Scientist: What is the target, and where does the binder sit?

Colleague: It is a cupin type-2 domain-containing protein from Alphaproteobacteria, possibly just one domain of it. The site is mostly loops, including an aromatic, histidine-rich patch and a stretch near the C-terminus. Every structure and binding outcome here comes from computation, with nothing measured.

Scientist: The target sequence is MTPKPVSIADKLSLFAEPWSPKRVGRVDDHDVRLVRLQGEFHWHAHADADEMFLVVGGVLRMHFRERHEDVPQGSFIIVPKGTEHKPEALGGECQVVLFEKSEVVNTGDGVTTARTVADPEYI

The starting design, a helical minibinder of 86 residues, is SMEEFVELLEELYDITAEALKEDKLARGYVQYSIRNILSDAIHGADKEKLKEHLDQLRDAFHKADVSEEAREEFDEIIEKLKEILN

A model of the two together, with the target as the first chain:
Amino acid sequence: MTPKPVSIADKLSLFAEPWSPKRVGRVDDHDVRLVRLQGEFHWHAHADADEMFLVVGGVLRMHFRERHEDVPQGSFIIVPKGTEHKPEALGGECQVVLFEKSEVVNTGDGVTTARTVADPEYI
Amino acid sequence: SMEEFVELLEELYDITAEALKEDKLARGYVQYSIRNILSDAIHGADKEKLKEHLDQLRDAFHKADVSEEAREEFDEIIEKLKEILN
Repeated sequence: MTPKPVSIADKLSLFAEPWSPKRVGRVDDHDVRLVRLQGEFHWHAHADADEMFLVVGGVLRMHFRERHEDVPQGSFIIVPKGTEHKPEALGGECQVVLFEKSEVVNTGDGVTTARTVADPEYI
Repeated sequence: SMEEFVELLEELYDITAEALKEDKLARGYVQYSIRNILSDAIHGADKEKLKEHLDQLRDAFHKADVSEEAREEFDEIIEKLKEILN
């Protein structure tokens, strides 16, 4: 299978639902996901996973408890494991590429398992 | 068990899809919160943190305009999830 480039713009045209990540690729054990963010999420932290937010449209405001960082289009921020954060889409919506661990786990028998909730739609 | 935990989260996902079928923003928000809880559980998050996240999830569902029947069903499952984490 010859690798082909993935157009973020083309993939964005396939869905409009906010907060609904779509899988657009995979690199080793990490997913490349595309998501539309609207408004502000709640505070959370991932105990054992770093998470990259690459902004492809709009402006992402990433809140930390003592400060925030604005991430404009063409920029990314990596939130280290254990760091409390709260993403916010400034000006309505932002479109973000997420790079993060897949919920599909290799077991000792060589079988990986994904659940519907954990397995974002591949587009 | 983790399998039981995941099955209950899938039930919350389905309840959300039906209860918020006309409210894409609230539906997406709640379903995204469910995905975060599952991801954190799979990746070994602390049980007390998962319970806090379950409370945040319940609060998010309650903020949406859902029927009392849907709220009761959702809350029952939240309590079952918390019991598994005990």

Taking that as the working design, what does Glu10Trp/Asn36Leu/Gln56Phe do to the binder?

Colleague: Predicted affinity stays about level, so the working design stands. In the first helix, Trp10 shifts from target Val117 to Arg115 and Asp119. In the second, Leu36 trades a hydrogen bond to target His46 for packing against Phe41 and His44. In the third, Phe56 loses glutamine's hydrogen bond to the backbone of target Trp43. Gains and losses may cancel.

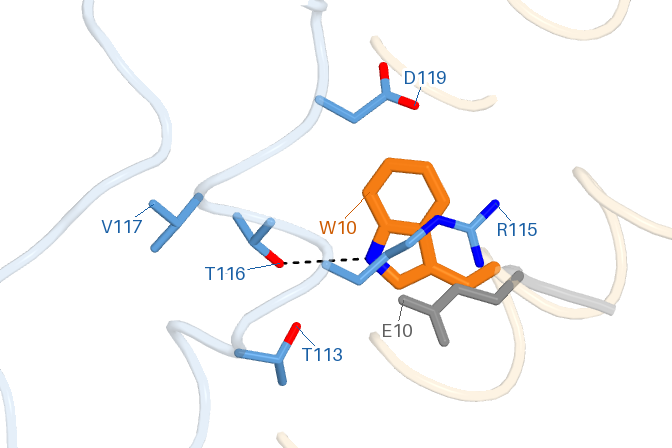
Glu10Trp near target Arg115, Val117 and Asp119, with the old side chain gray, the new one orange and target residues blue. These views use one predicted model apiece and draw its polar contacts as dashes; the text goes by what most predictions agree on, which may be fewer bonds.

Scientist: What about Glu7Lys/Lys24Pro?

Colleague: That gives a predicted loss. Position 7 has no lasting contact either way, and position 24 only grazes the target. Proline may disturb the second helix, where binder Asn36 loses its hydrogen bond to target His46.

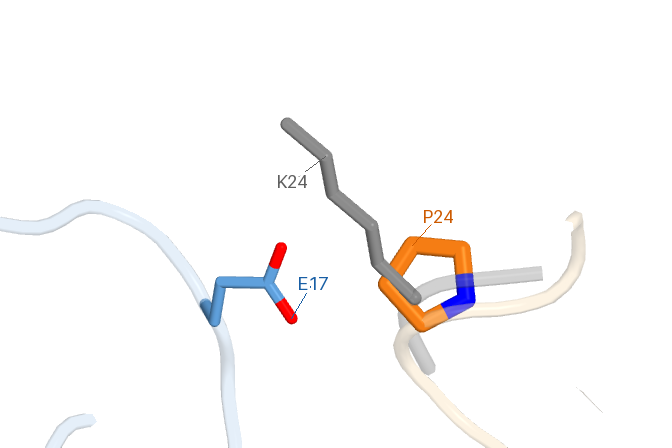
Lys24Pro beside target Glu17.

Scientist: And Lys24Arg/His53Tyr?

Colleague: Predicted affinity falls sharply, and no reliable bound arrangement emerges. Binder Lys24 only brushes target Glu17 and Pro18, as His53 does target His44 and Ala45, so the old contacts don't explain it.

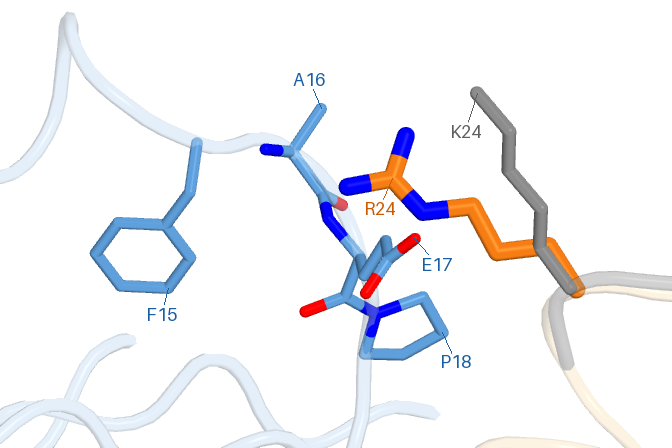
Lys24Arg laid onto the working design's pose, near target Glu17 and Pro18.

Scientist: How does Glu10Lys/Tyr29Ile fare?

Colleague: It brings a large predicted loss, with the binder's placement uncertain. In the working design, Glu10 rests on target Val117, while Tyr29 lies against target Trp19, Phe41 and His42 and hydrogen-bonds to the His42 backbone. Isoleucine has neither ring nor hydroxyl for that job, though the charge reversal could also matter.

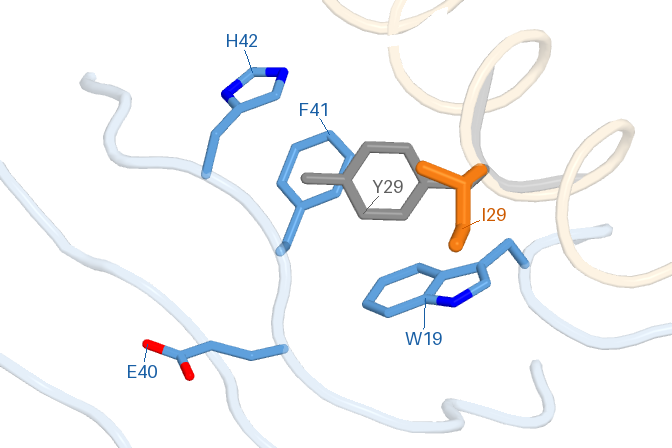
Tyr29Ile laid onto the working design's pose, near target Trp19, Phe41 and His42.

Scientist: What happens with Glu10Ala/Arg27Glu/Tyr29Phe/Gln56Arg?

Colleague: Predicted affinity drops steeply, again without a trustworthy complex. Phe29 lacks tyrosine's hydroxyl, Ala10 offers target Val117 less surface, and Arg56 replaces a glutamine bonded to the target backbone. Binder Arg27 has no stable contact to lose. The cause can't be singled out.

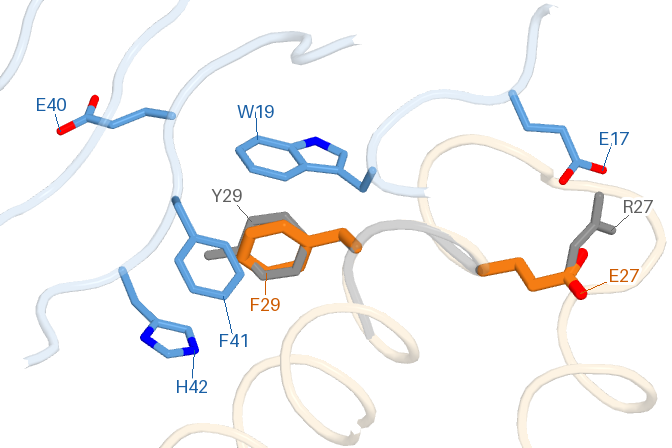
Tyr29Phe and Arg27Glu laid onto the working design's pose, near target Glu17, Trp19, Phe41 and His42.

Scientist: And Tyr13Trp/Asn36Leu/Asp40Asn/Gln56Asp?

Colleague: Predicted affinity rises, and this becomes the working design. The larger Trp13 covers target Thr116 as well as Val117. Leu36 again meets target Phe41 and His44, ring surfaces that suit a nonpolar side chain. Asn40, whose amide can donate hydrogen bonds, switches from target His46 to the backbone of Ala45. Asp56 stays against target His42 but lets go of Trp43. Binder Lys49 also gains a salt bridge to target Glu84. The credit belongs to the set.

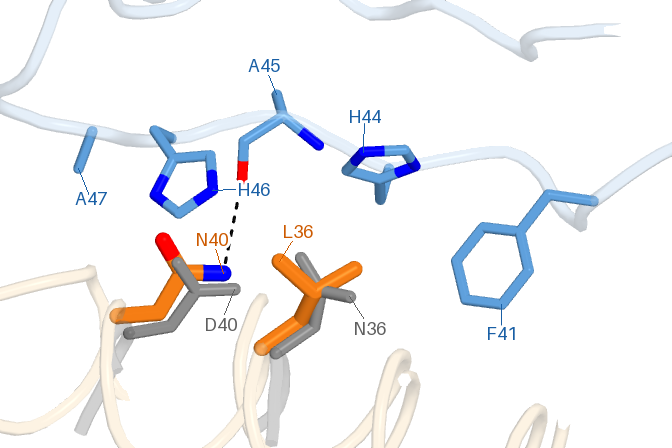
Asn36Leu and Asp40Asn with target Phe41, His44, Ala45 and His46.

Scientist: What does Lys24Ser/His53Tyr do from there?

Colleague: It yields a predicted gain, and both changes carry forward. Where histidine now lies against target His42, Tyr53 packs against His44 and hydrogen-bonds to the Ala45 backbone, which suits a ring with a polar tip. Ser24, like lysine, hardly reaches the target. Tyr53's earlier poor showing may therefore reflect Arg24 or the different background.

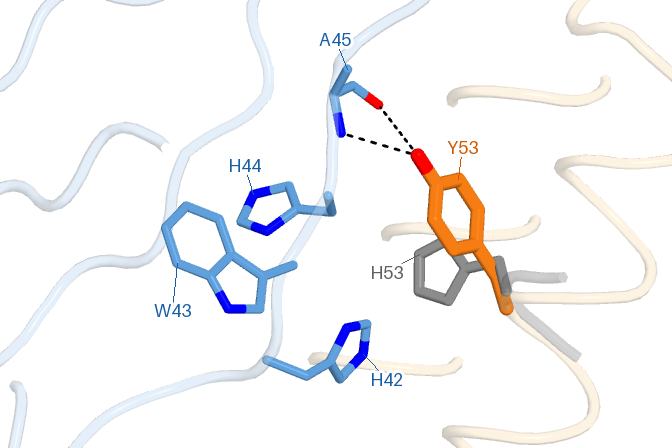
His53Tyr with target His42, His44 and Ala45.

Scientist: How about Glu3Asn/Asn40Asp/Lys49Arg?

Colleague: Predicted affinity falls. Asp40 returns to target His46, giving up asparagine's hydrogen bonds to the backbone of Ala45 and Ala47. Arg49 keeps the charge but loses the salt bridge to target Glu84. Asn3 removes a like charge near target Asp109, but also loosens contact with Thr107. The lost interactions probably outweigh that relief.

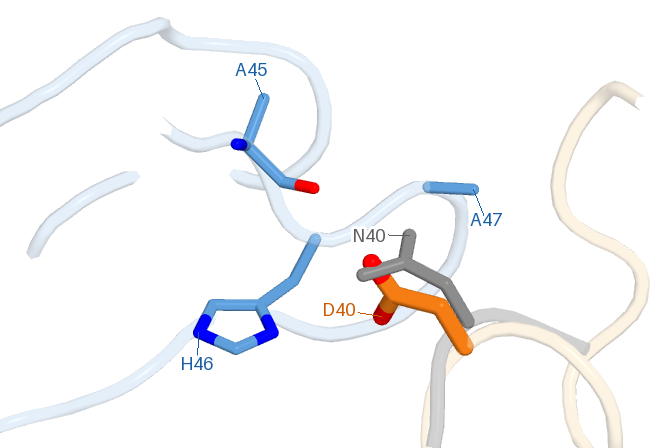
Asn40Asp with target Ala45, His46 and Ala47.

Scientist: And Glu22Asp/Gln31Arg/Ile42Lys?

Colleague: The result is a predicted gain, making this the working design. Direct contacts don't explain it: positions 22 and 31 don't engage the target, and Lys42 gives up isoleucine's packing against target Glu103 and Val105. Elsewhere, binder Ser24 gains a hydrogen bond and Arg27 a salt bridge, both to target Glu17, while binder Glu10 loses backbone hydrogen bonds. The added positive charge may suit this acidic site.

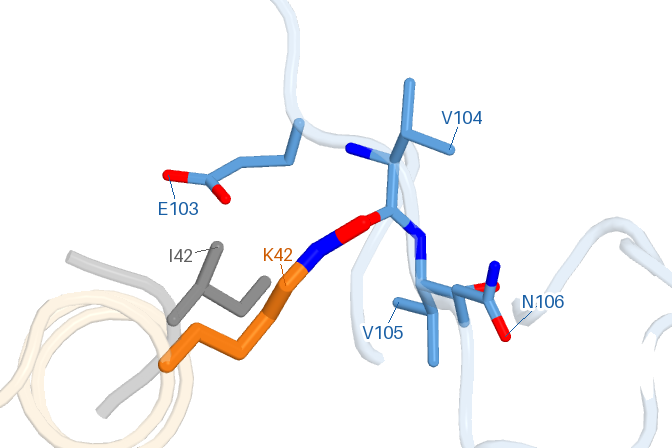
Ile42Lys near target Glu103, Val105 and Asn106.

Scientist: What comes of Lys42Met/Tyr53Gln?

Colleague: Predicted affinity is little changed, and the working design stays. Met42 packs along target Glu103, Val104 and Val105, which lysine mostly misses. Gln53 loses tyrosine's hold on target His44 and Ala45. One may offset the other.

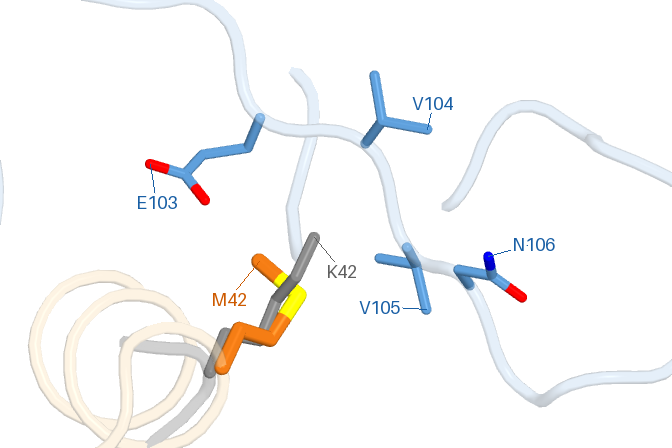
Lys42Met beside target Glu103, Val104 and Val105.

Scientist: And Glu10Arg/Tyr29Phe/Tyr53Phe/Asp56Asn?

Colleague: There is a large predicted loss. Both phenylalanines still pack but lose their hydrogen bonds to the target backbone, at His42 and Ala45. Arg10 forfeits a salt bridge to target Arg115, and Asn56 a hydrogen bond to target His42. Binder Arg35 also leaves target Val117. Packing alone seems unable to replace so much polar pairing.

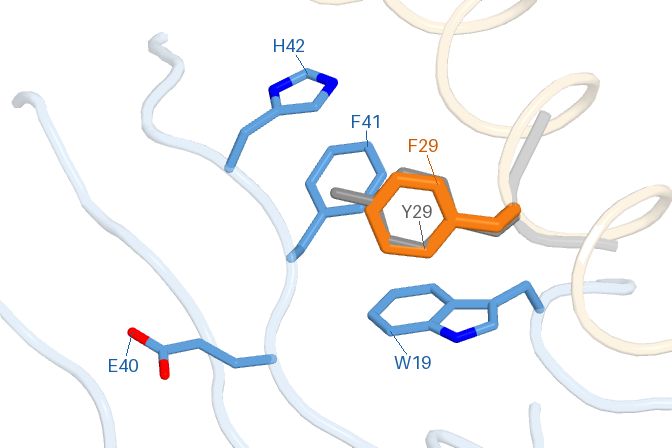
Tyr29Phe with target Trp19, Glu40, Phe41 and His42.

Scientist: What about Ser24His/Gly28Ala/Tyr53Leu?

Colleague: Predicted affinity plunges, and the binder has no dependable placement. The changes remove the serine bonded to target Glu17 and the tyrosine bonded to target Ala45. Binder Gly28 sits near target Pro18 and Trp19, so even a methyl group might crowd them.

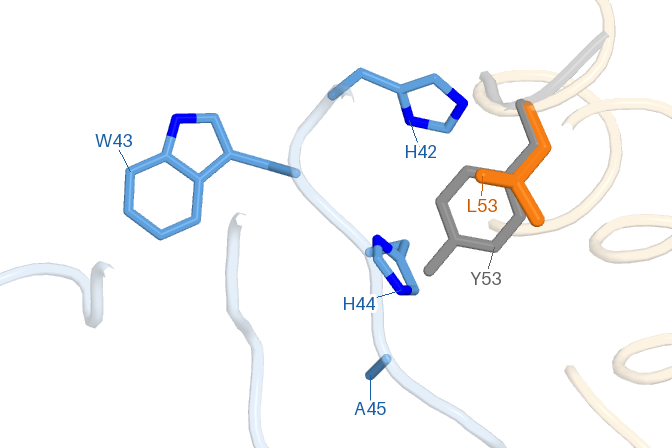
Tyr53Leu laid onto the working design's pose, near target His44 and Ala45.

Scientist: How does Leu9Arg/Leu25Asn/Leu38Trp turn out?

Colleague: As a large predicted loss. Asn25 keeps target Pro18 but loses Gln38. Trp38 loses leucine's packing against target Val117 and Ala118, perhaps being too bulky, and Arg9 finds no partner. Binder Arg35 comes off target Val117 too, suggesting that the leucines help seat this stretch.

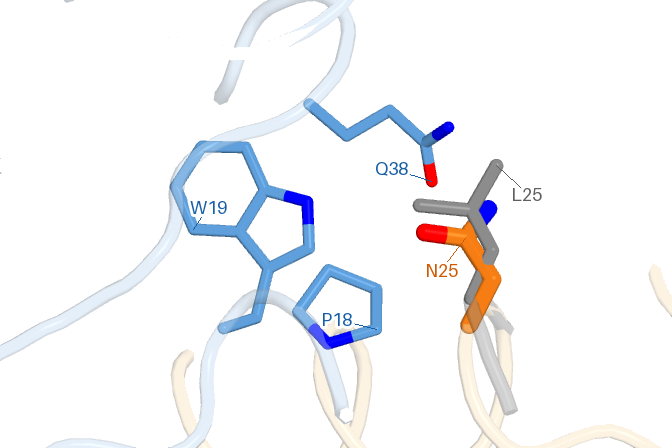
Leu25Asn with target Pro18, Trp19 and Gln38.

Scientist: And Arg27Ala/Leu36Tyr?

Colleague: Predicted affinity falls a long way. Tyr36 keeps leucine's partners and adds a hydrogen bond to target His42. But Ala27 can't form the salt bridge to target Glu17, and binder Ser24 releases that residue too. Losing this anchor is a plausible cause, though tyrosine may also fit poorly.

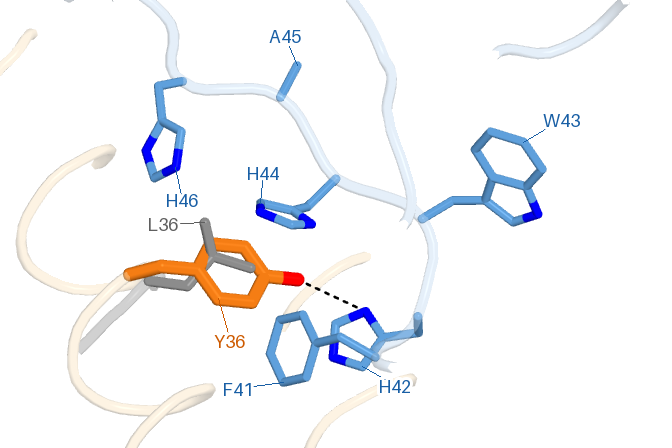
Leu36Tyr with target Phe41, His42 and His44.

Scientist: What does Val6Leu/Glu10Pro/Leu25Ala/Arg35Val give?

Colleague: A predicted loss. Val35 still touches target Val117, but loses arginine's reach to Pro120 and its hydrogen bonds to the Thr116 and Val117 backbone. Leu6 and Pro10 both leave target Arg115, and Ala25 no longer reaches target Gln38. The grip near the target's C-terminus appears to suffer most.

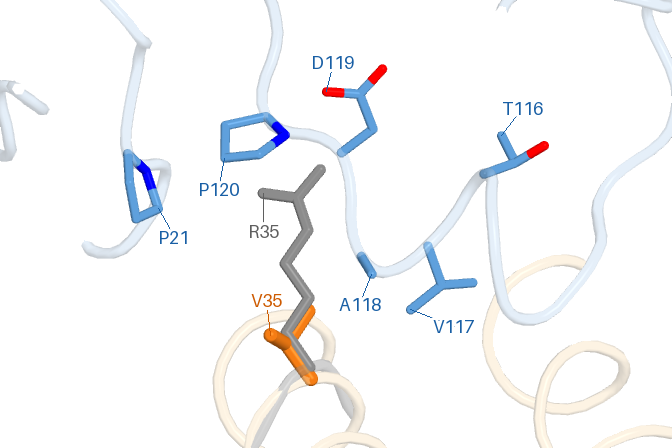
Arg35Val with target Thr116, Val117 and Pro120.

Scientist: And Glu10Ser/Tyr29Arg/Lys49Ala/Val66Ala?

Colleague: Predicted affinity declines. Arg29 keeps target Trp19 and hydrogen-bonds to the backbone of Gln38 and Glu40, but leaves Phe41 and His42. Ser10 trades its salt bridge for a bond to the backbone of target Ala114, and Ala49 loses target Glu84. Position 66, in a binder loop, makes no contact. The new bonds apparently don't repay the losses.

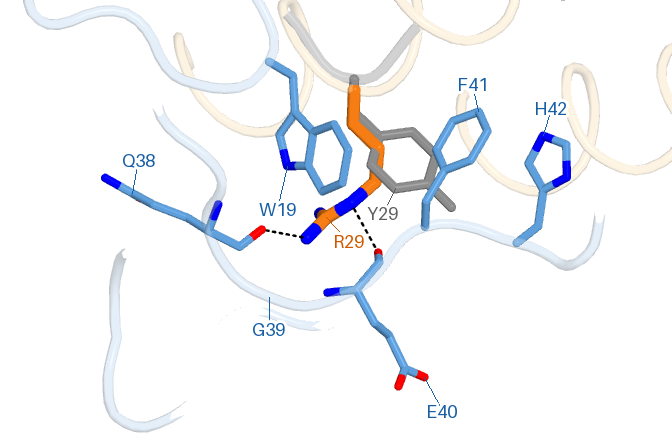
Tyr29Arg with target Trp19, Gln38, Glu40 and Phe41.

Scientist: How about Glu10Asp/Tyr32Phe/Leu36Phe/Asn40Glu?

Colleague: Predicted affinity holds roughly steady, so nothing carries forward. Phe32 keeps tyrosine's packing against target Trp19, Pro21 and Phe41, suggesting the hydroxyl is dispensable. Phe36 extends to target His42 and His46. Glu40 swaps target Ala45 for His46 while keeping the Ala47 backbone bond. These may balance the shorter Asp10 losing its salt bridge to target Arg115.

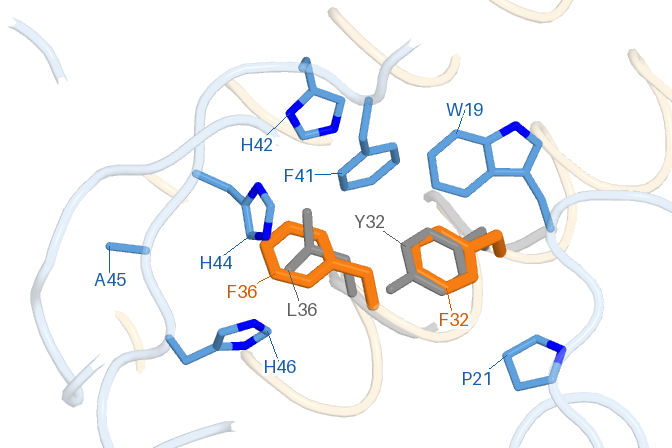
Leu36Phe and Tyr32Phe with target Trp19, Pro21, Phe41, His44 and His46.

Scientist: And Glu7Trp/Tyr29Asn/Tyr32Val/Lys42Leu?

Colleague: That variant shows a predicted loss. Asn29 bonds to the backbone of target Glu40 but leaves Phe41 and His42, and Val32 falls short of target Pro21. Leu42 picks up target Val105, while Trp7 finds no partner. The smaller side chains probably cover the aromatic patch less well.

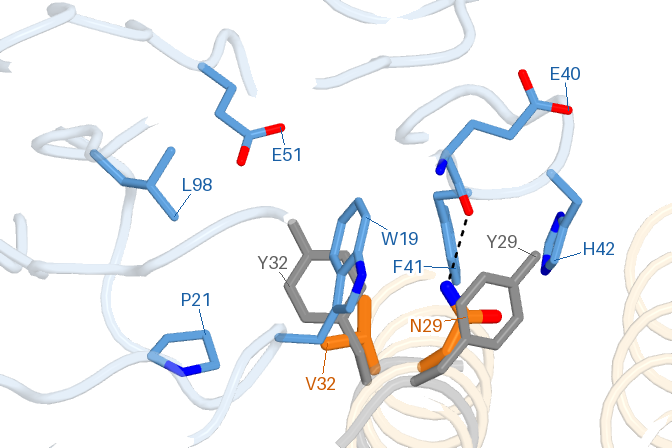
Tyr29Asn and Tyr32Val with target Trp19, Pro21, Glu40 and Phe41.

Scientist: What happens with Trp13His/Ser24Met/Lys42Ile/Tyr53Gln?

Colleague: Predicted affinity goes down. His13 keeps target Val117 but loses Thr116, and binder Arg35 slips from both. Met24 replaces the hydrogen bond to target Glu17 with packing, and Gln53 again loses tyrosine's contacts. Ile42 regains target Glu103, seemingly too little compensation.

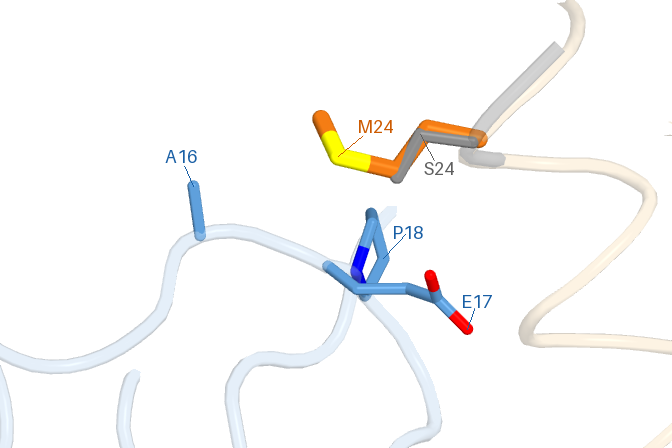
Ser24Met with target Ala16, Glu17 and Pro18.

Scientist: Which design comes out best overall?

Colleague: The one carrying Tyr13Trp/Glu22Asp/Lys24Ser/Gln31Arg/Asn36Leu/Asp40Asn/Ile42Lys/His53Tyr/Gln56Asp. It shows a large predicted gain over the start, and its interface is modelled with confidence.

Its sequence is SMEEFVELLEELWDITAEALKDDSLARGYVRYSIRLILSNAKHGADKEKLKEYLDDLRDAFHKADVSEEAREEFDEIIEKLKEILN

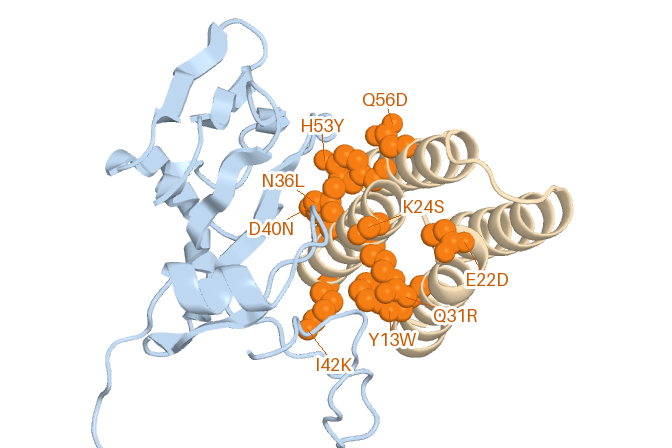
The whole final complex, with the target pale blue, the binder pale orange and side chains that differ from the start as orange spheres.

Scientist: So what does this target want from a binder?

Colleague: Changes come in groups, so each preference is an inference. The predictions favor binder rings at 29 and 32 over the target's Trp19 and Phe41. Every variant replacing Tyr29 fares worse, whereas phenylalanine seems to serve at 32. Beside them, leucine or phenylalanine suits 36.

Along the target's histidine-rich loop, they favor polar partners: Asn40 and Tyr53 for the backbone and Asp56 for His42, with Lys49 pairing with target Glu84. Around target Val117, they favor binder Trp13, Leu38 and the long, hydrogen-bonding Arg35. Binder Ser24 and Arg27 suit target Glu17, with Leu25 against neighboring Pro18. Binder positions 10 and 42 look more tolerant.

The predictions argue against proline or large side chains at 24, extra bulk at 38, positive charge at 10, and giving up the hydrogen bonds and salt bridges that surround the aromatic patch.